# Reshaping a minibinder against a bacterial oxidoreductase

A tyrosine on a β-strand was the most distinctive residue of this site on a bacterial oxidoreductase, offering both an aromatic face and a hydroxyl. An isoleucine and a proline led into that strand, and a neighboring loop supplied an arginine and backbone groups available for hydrogen bonding.

Target sequence: MGWFRRKSASRNSDSLSTQELQHLEQFSRTRRGVEAYTEPQTNVTAMTVVLIAHDGEWTRRRVGSHKQAAQLAERLAIPIYEVAAAGYPPRMREWTRRQKERKAV

Starting binder, 79 residues: QEPPLSPENEELVELFLSMPPEELLRFMRSMGGGRSEEVHREAYEAVKAKDRERLRRLMRKAMYRNFMRWFRRNYPEFF

Folding the sequences together gives this model.
Amino acid sequence: MGWFRRKSASRNSDSLSTQELQHLEQFSRTRRGVEAYTEPQTNVTAMTVVLIAHDGEWTRRRVGSHKQAAQLAERLAIPIYEVAAAGYPPRMREWTRRQKERKAV
Amino acid sequence: QEPPLSPENEELVELFLSMPPEELLRFMRSMGGGRSEEVHREAYEAVKAKDRERLRRLMRKAMYRNFMRWFRRNYPEFF
Repeated sequence: MGWFRRKSASRNSDSLSTQELQHLEQFSRTRRGVEAYTEPQTNVTAMTVVLIAHDGEWTRRRVGSHKQAAQLAERLAIPIYEVAAAGYPPRMREWTRRQKERKAV
Repeated sequence: QEPPLSPENEELVELFLSMPPEELLRFMRSMGGGRSEEVHREAYEAVKAKDRERLRRLMRKAMYRNFMRWFRRNYPEFF
């Protein structure tokens, strides 16, 4: 019986894929007033970045680090904030409420 | 005595001074989730008093180049 050795890639899916980056670019390009928010990592999860538009619509993706989230925000030319320091903007909560009300018809 | 602002930042100063102070405050609160309420209130007071130099001092403290580009792209109606 051979002993197999797999070199675990330290780089995993924490980095944004090309397709994920294209999604975030399109979200930012097609919507007004987009800002980025970083969500704190937990003991077992990677950090996430949330893009939030003027009307409160949002999309969320995992990122490998705050630096990667900051590089994304710079690439998109949008402001970036930390949720832990700033909280989510009220427009995100209002958007979520509006979506919930529409589905509860 | 203080260094002059970039032309972009001078434009932003004039734009903010031209806005109703209450509209500026509401707008800053809606976009600047990462900024403290103190910064929002200071900008409001500077515009309400038409205190151009106070607003310039605020502008020198922040990363306004990226903010100005983002603001122009997303809110062209203010220009």

The structures and binding effects described here were model predictions, and experiments might show otherwise.

The starting binder leaned mainly on helix 5 and the loop after it, which met the target around Arg32–Glu35, His54 and Leu76–Pro79. Binder Ser30, in helix 2, also hydrogen-bonded through backbone to target Arg91. Each mutant was compared with its parent, the best design up to that point.

## Gly33→Met, Arg35→Phe, Asn74→Trp and Glu77→Thr

These four substitutions together were computed to be unfavorable, and the mutant had no reliable pose. Binder Gly33 and Arg35 had only grazed the target. Asn74, in helix 5, had hydrogen-bonded to target Arg32 and Gly33, while loop residue Glu77 had formed a salt bridge with that arginine. Bulk may have displaced useful polar contacts, but no substitution could be blamed individually.

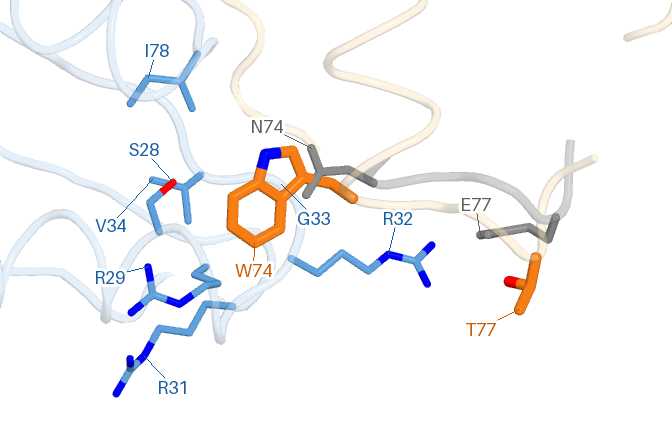
Asn74→Trp and Glu77→Thr overlaid on the parent's pose near target Arg32 and Gly33, with old side chains gray, new ones orange and target residues blue. Dashes in these pictures mark polar contacts in a single prediction; only those that persist from model to model count as bonds in the text.

## Trp70→Phe

Predicted affinity was lower with phenylalanine at this helix 5 position. The tryptophan had rested on target Gly33, Glu35, Ile78 and Pro79 and hydrogen-bonded to the Val34 backbone. Phenylalanine's smaller ring has no NH to donate, which may explain why the mutant could not be placed with confidence.

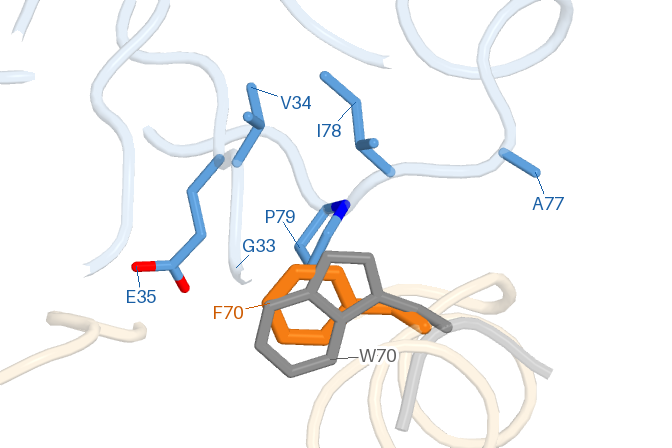
Trp70→Phe beside target Val34, Ile78 and Pro79.

## Tyr75→Glu

The Tyr75→Glu mutant was inferior by the score. From the loop after helix 5, the tyrosine had lain against target Arg32, Gly33 and His54, hydrogen-bonding to the histidine. A carboxylate might seem suited to such neighbors, but no dependable pose emerged, suggesting that charge could not replace the ring.

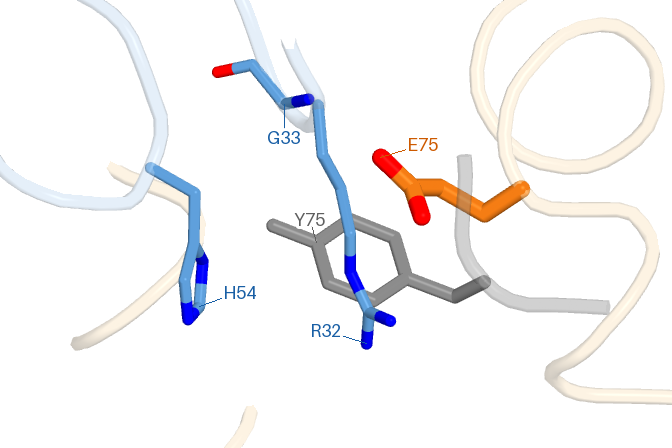
Tyr75→Glu overlaid on the parent's pose near target Arg32, Gly33 and His54.

## Gly33→Met and Glu77→Gln

The predicted effect of this pair was negative, and the docking became uncertain. Binder Gly33, in the loop between helices 2 and 3, had brushed target Tyr37, Tyr81 and Ala86. Methionine may have crowded that loop, or neutral glutamine may have been a poor substitute for the salt bridge to target Arg32.

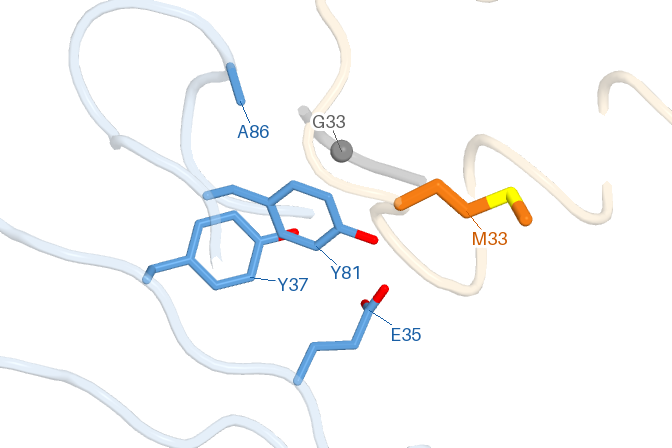
Gly33→Met near target Tyr37, Tyr81 and Ala86.

## Gly34→Met and Glu77→Arg

This combination also had lower predicted affinity. The binder's loop glycine had made only glancing contact with target Tyr81 and Ala86, and the charge reversal put an arginine where target Arg32 had found an acid. Repulsion was plausible, although no trustworthy pose was available to check it.

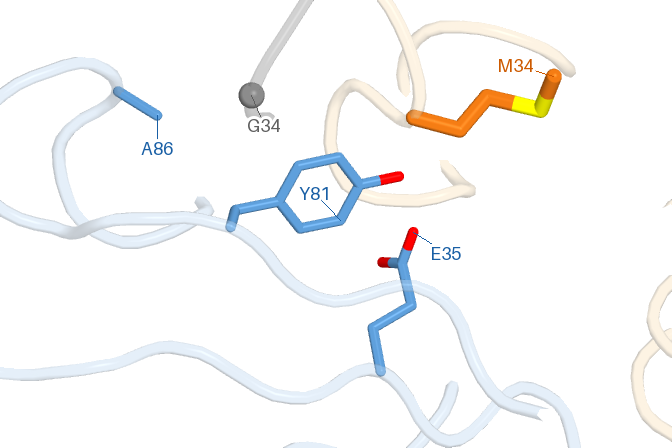
Gly34→Met overlaid on the parent's pose near target Tyr81 and Ala86.

## Arg35→Thr

Threonine at this helix 3 position was computed to be unfavorable. The arginine had scarcely reached target Tyr81, so its contacts did not explain the loss of a convincing pose.

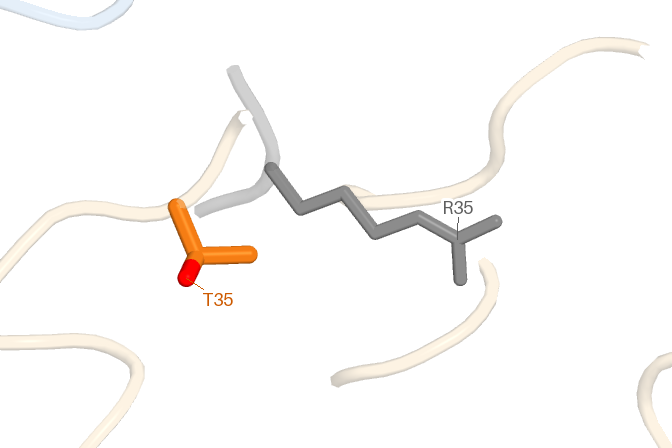
Arg35→Thr, with no target residue close enough to be drawn.

## Met63→Gln and Met68→Leu

The double mutant was superior by the score and became the parent. Neither helix 5 position touched the target consistently, before or after. Elsewhere, binder Gly33 gained a backbone hydrogen bond to target Tyr81, and Asn66 settled against target Ile78 and bonded to its backbone. Binder Arg73 lost its bond to target Leu76. The benefit was probably indirect, perhaps from how the helix was seated.

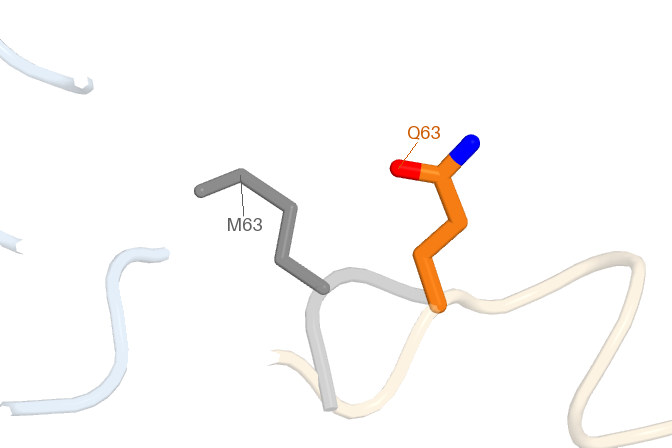
Met63→Gln with the old binder overlaid on the new pose and no target residue close enough to be drawn.

## Met31→Ser and Asn66→Ile

Predicted affinity was lower for this pair. In helix 2, Met31 had contacted target His54 and made a backbone hydrogen bond to Arg91, whereas serine only skimmed target Glu35. In helix 5, isoleucine reached target Pro79 but gave up asparagine's packing on Ala77 and Ile78 and its bond to the Ile78 backbone. Binder Gly33 also let go of target Tyr81. The new nonpolar contact apparently did not cover these losses.

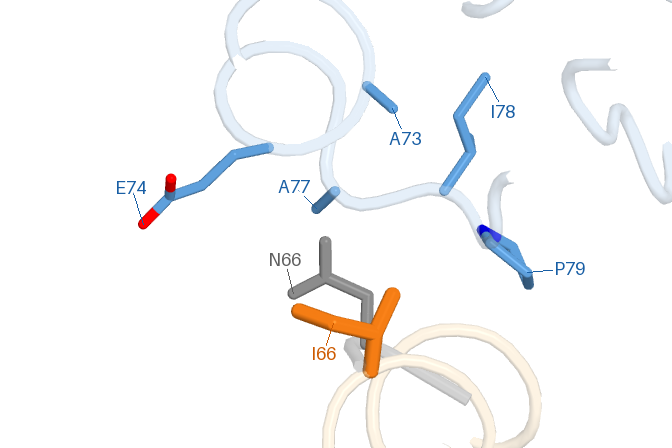
Asn66→Ile beside target Ala77, Ile78 and Pro79.

## Ser30→Asp and Tyr75→Gln

These substitutions had a large negative predicted effect and left no credible pose. Ser30, in helix 2, had only lightly touched target Pro90 and Arg91 in this parent. Removing the Tyr75 ring from target Arg32 and His54 was the more obvious suspect, given the glutamate mutant, but the aspartate may have contributed.

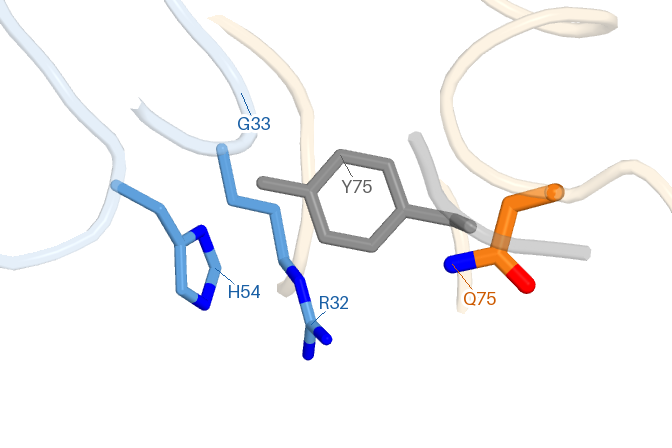
Tyr75→Gln near target Arg32, Gly33 and His54.

## Arg73→Leu

Predicted affinity was essentially unchanged by Arg73→Leu, and the parent was retained. This helix 5 arginine had touched target Ala77 and hydrogen-bonded to its backbone, while leucine made no lasting contact. The bond therefore seemed to add little, perhaps because water could serve equally well.

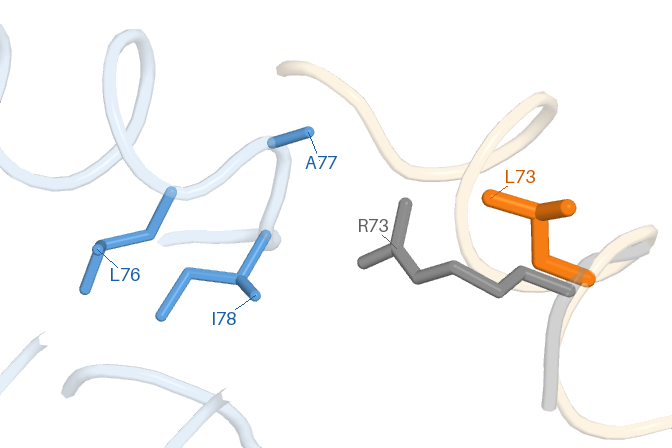
Arg73→Leu near target Leu76, Ala77 and Ile78.

## Arg29→Trp

Tryptophan at this helix 2 position was computed to be strongly unfavorable, with no reliable docking. The arginine had been in only marginal contact with target Pro90, so the interface offered no clear explanation.

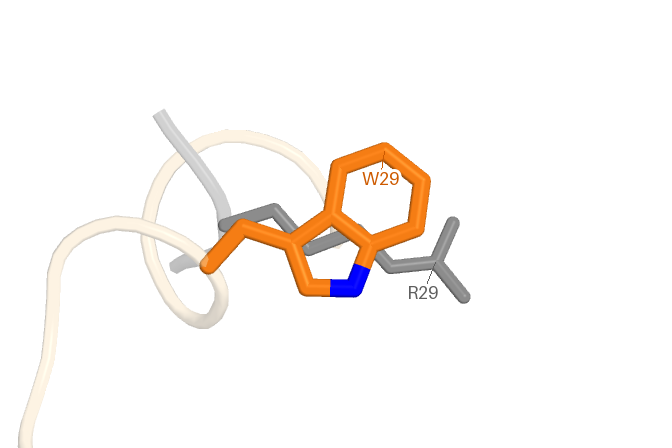
Arg29→Trp overlaid on the parent's pose, with no target residue close enough to be drawn.

## Met31→Glu and Arg73→Phe

This mutant was far inferior by the score, and its placement was uncertain. Glutamate replaced the methionine lying against target His54, and phenylalanine replaced the arginine bonded to target Ala77. Since leucine had been tolerated at position 73, the new charge was a reasonable suspect, though a bulky ring need not behave like leucine.

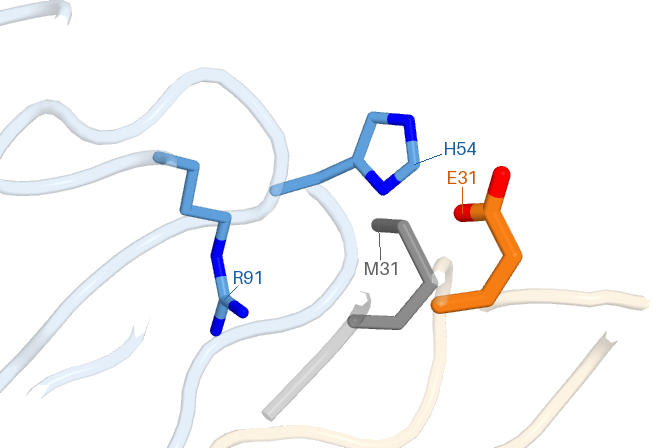
Met31→Glu near target His54 and Arg91.

## Phe67→His

The predicted effect of Phe67→His was about neutral, and it was not carried forward. Phenylalanine in helix 5 had hardly reached target Pro79 and Tyr81, whereas histidine rested on both and hydrogen-bonded to the tyrosine. Binder Gly32, Gly33 and Arg69 gained bonds to target Glu35, Tyr37 and Glu74, respectively. However, the Met31 bond to target Arg91, the Gly33 bond to target Tyr81 and the Asn74 packing on target Gly33 disappeared. Gains and losses seemed to cancel.

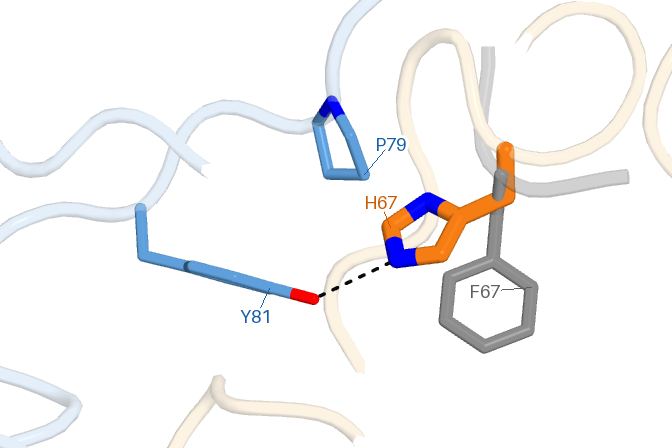
Phe67→His beside target Pro79 and Tyr81.

## Trp70→Phe in the Gln63/Leu68 parent

In this background, too, Trp70→Phe gave lower predicted affinity. This time the pose was interpretable: phenylalanine still lay on target Gly33, Glu35 and Pro79, but lost Ile78 and the hydrogen bond to the Val34 backbone. That pointed to a need for the indole's reach and its donor.

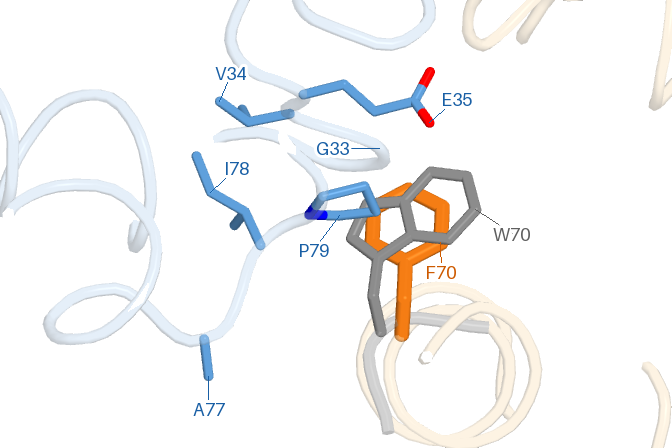
Trp70→Phe amid target Gly33, Val34, Glu35, Ile78 and Pro79.

## Leu15→Glu, Met31→Ser, Gly32→Ser and Asn66→Ile

The quadruple mutant was far superior by the score and became the parent. Position 15, in helix 1, remained off the interface. Ser31 kept the backbone bond to target Arg91, and Ser32, replacing a loosely engaged loop glycine, hydrogen-bonded to target His54. Ile66 traded asparagine's hydrogen bond for nonpolar contact spanning target Glu74, Ala77 and Ile78.

The binder also shifted, bringing in helix 3. Its Arg35 bonded to the target Glu82 backbone, and Val39 and His40 came to rest on target Tyr81. Binder Gly33 lost its bond to that tyrosine, and Trp70 left target Glu35. Ser31 and Ile66 had been unfavorable as a pair in the same parent, so the gain presumably depended on adding Ser32, Glu15 or both.

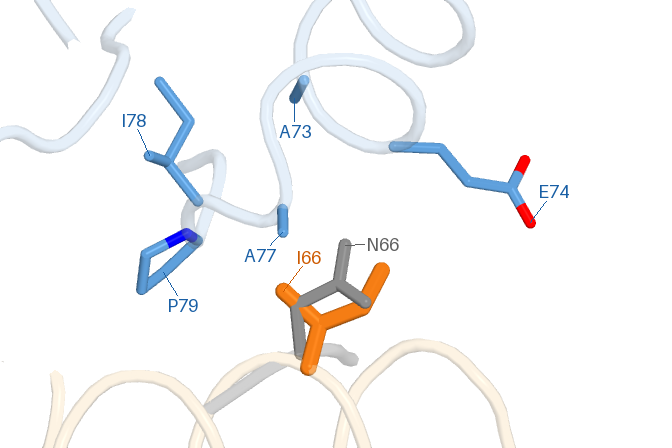
Asn66→Ile against target Glu74, Ala77 and Ile78.

## Pro20→Asp and Arg35→Pro

This pair was computed to be unfavorable. Loop position 20 had no persistent target contact with either residue. In helix 3, Pro35 preserved the packing on target Tyr37 and Tyr81 but lost the bond to the Glu82 backbone, consistent with proline's lack of any donor. As the pose moved, Trp70 regained target Glu35, while Ile66 left target Ala77 and Tyr75 left target Gly33.

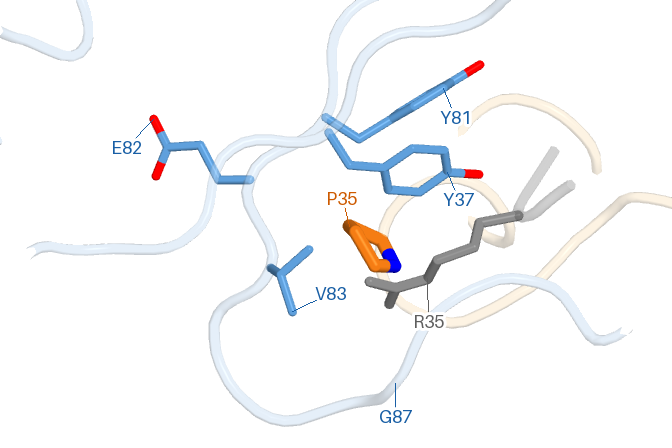
Arg35→Pro near target Tyr37, Tyr81 and Glu82, with the old binder overlaid on the new pose.

## Ala62→Pro

The predicted effect of Ala62→Pro was positive, and this mutant became the parent. The helix 5 alanine had grazed target Glu74, and proline made no regular contact. Instead, binder Ser36 gained packing on target Tyr81 and Trp70 returned to target Glu35. Proline may have adjusted the helix geometry, but the contacts did not establish how.

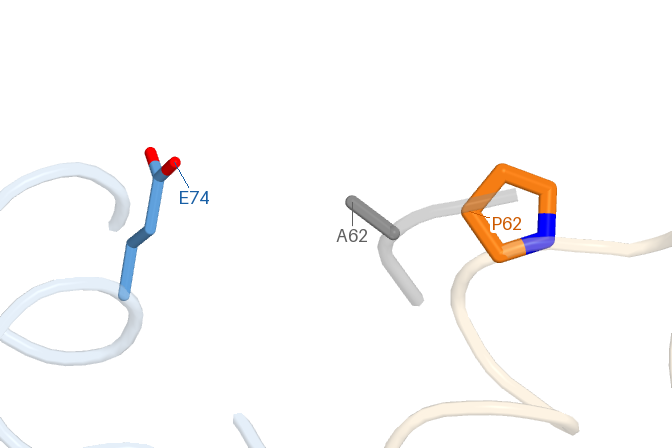
Ala62→Pro near target Glu74.

## Trp70→Arg

Predicted affinity was much lower with Arg70, and no well-defined pose survived. Tryptophan had covered target Gly33, Val34, Glu35, Ile78 and Pro79 while bonding to the Val34 backbone. Arginine can donate hydrogen bonds, but its flexible, charged side chain was probably a poor replacement for a broad ring on this surface.

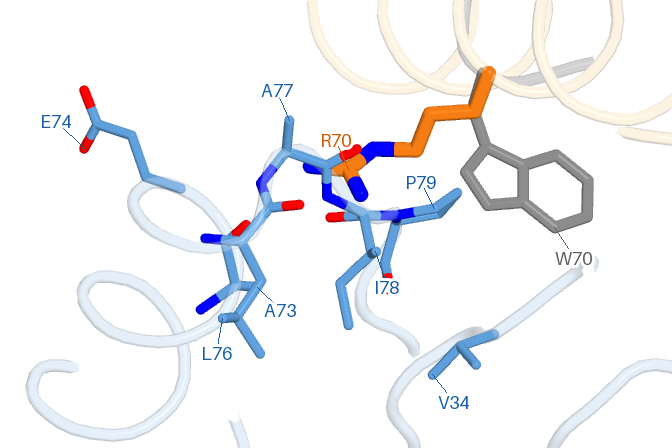
Trp70→Arg overlaid on the parent's pose near target Val34, Ile78 and Pro79.

## Arg35→Gln, Phe67→Glu, Arg73→Lys and Asn74→Ser

Together these were computed to be strongly unfavorable. Gln35 merely brushed target Ala86, losing arginine's packing on Glu82 and Ala84 and the main-chain bond with Glu82. Glu67 hydrogen-bonded to target Tyr81 but brought negative charge close to target Glu35. Lys73 lost the bond to target Ala77, and Ser74 lost the bond and packing at target Gly33. Binder Val39 also left target Tyr81, and a new main-chain bond between binder Gly34 and target Ala86 evidently did not compensate.

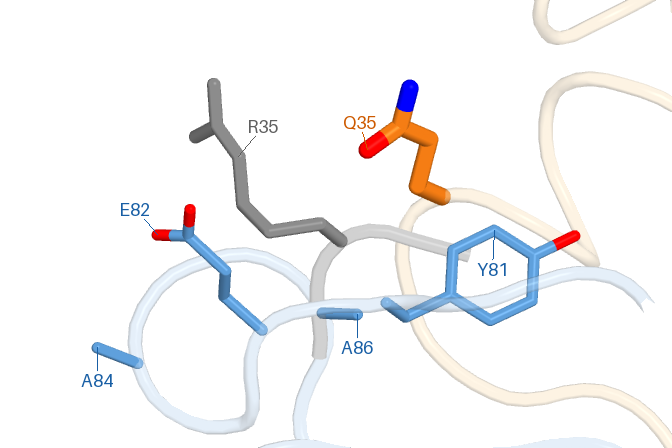
Arg35→Gln near target Tyr81, Glu82, Ala84 and Ala86.

## What the predictions favored at this site

The best design was the Ala62→Pro mutant, which also carried Leu15→Glu, Met31→Ser, Gly32→Ser, Met63→Gln, Asn66→Ile and Met68→Leu. It was far superior to the start by the score, with a confidently modelled interface.

Final binder: QEPPLSPENEELVEEFLSMPPEELLRFMRSSSGGRSEEVHREAYEAVKAKDRERLRRLMRKPQYRIFLRWFRRNYPEFF

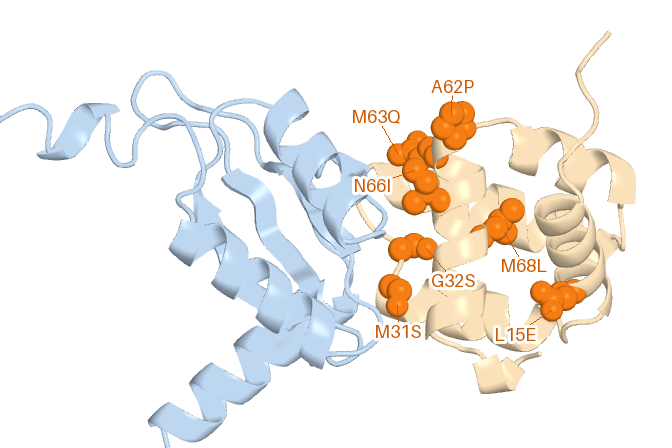
The final complex, with the target pale blue, the binder pale orange and side chains that differ from the start shown as orange spheres.

The predictions most clearly favored tryptophan at binder position 70, covering target Ile78 and Pro79 while donating a hydrogen bond to the Val34 backbone. They also favored Tyr75 against target Arg32 and His54. An acid at 77 facing target Arg32 and an asparagine at 74 bonding to target Gly33 looked suitable, though neither was tested alone. Position 73 tolerated losing its hydrogen bond.

Around target Tyr81, the favored design packed Ser36, Val39 and Gln63, the last also bonding to the target Ile80 backbone. Arg35 lay along target Glu82 and Ala84, His40 bonded to target Glu35, and nonpolar Ile66 rested on target Pro79. Small residues at binder positions 30–34 allowed hydrogen bonds to target Arg91, Tyr37 and Gly87. Ser31 and Ile66 were favorable only as part of a larger set of substitutions.

The predictions argued against replacing Trp70, Tyr75 or Arg35, and against tryptophan at 29. More tentatively, they disfavored bulk at the binder's Gly33 and Gly34, acids at 30 and 31, a positive charge facing target Arg32, and a negative charge beside target Glu35.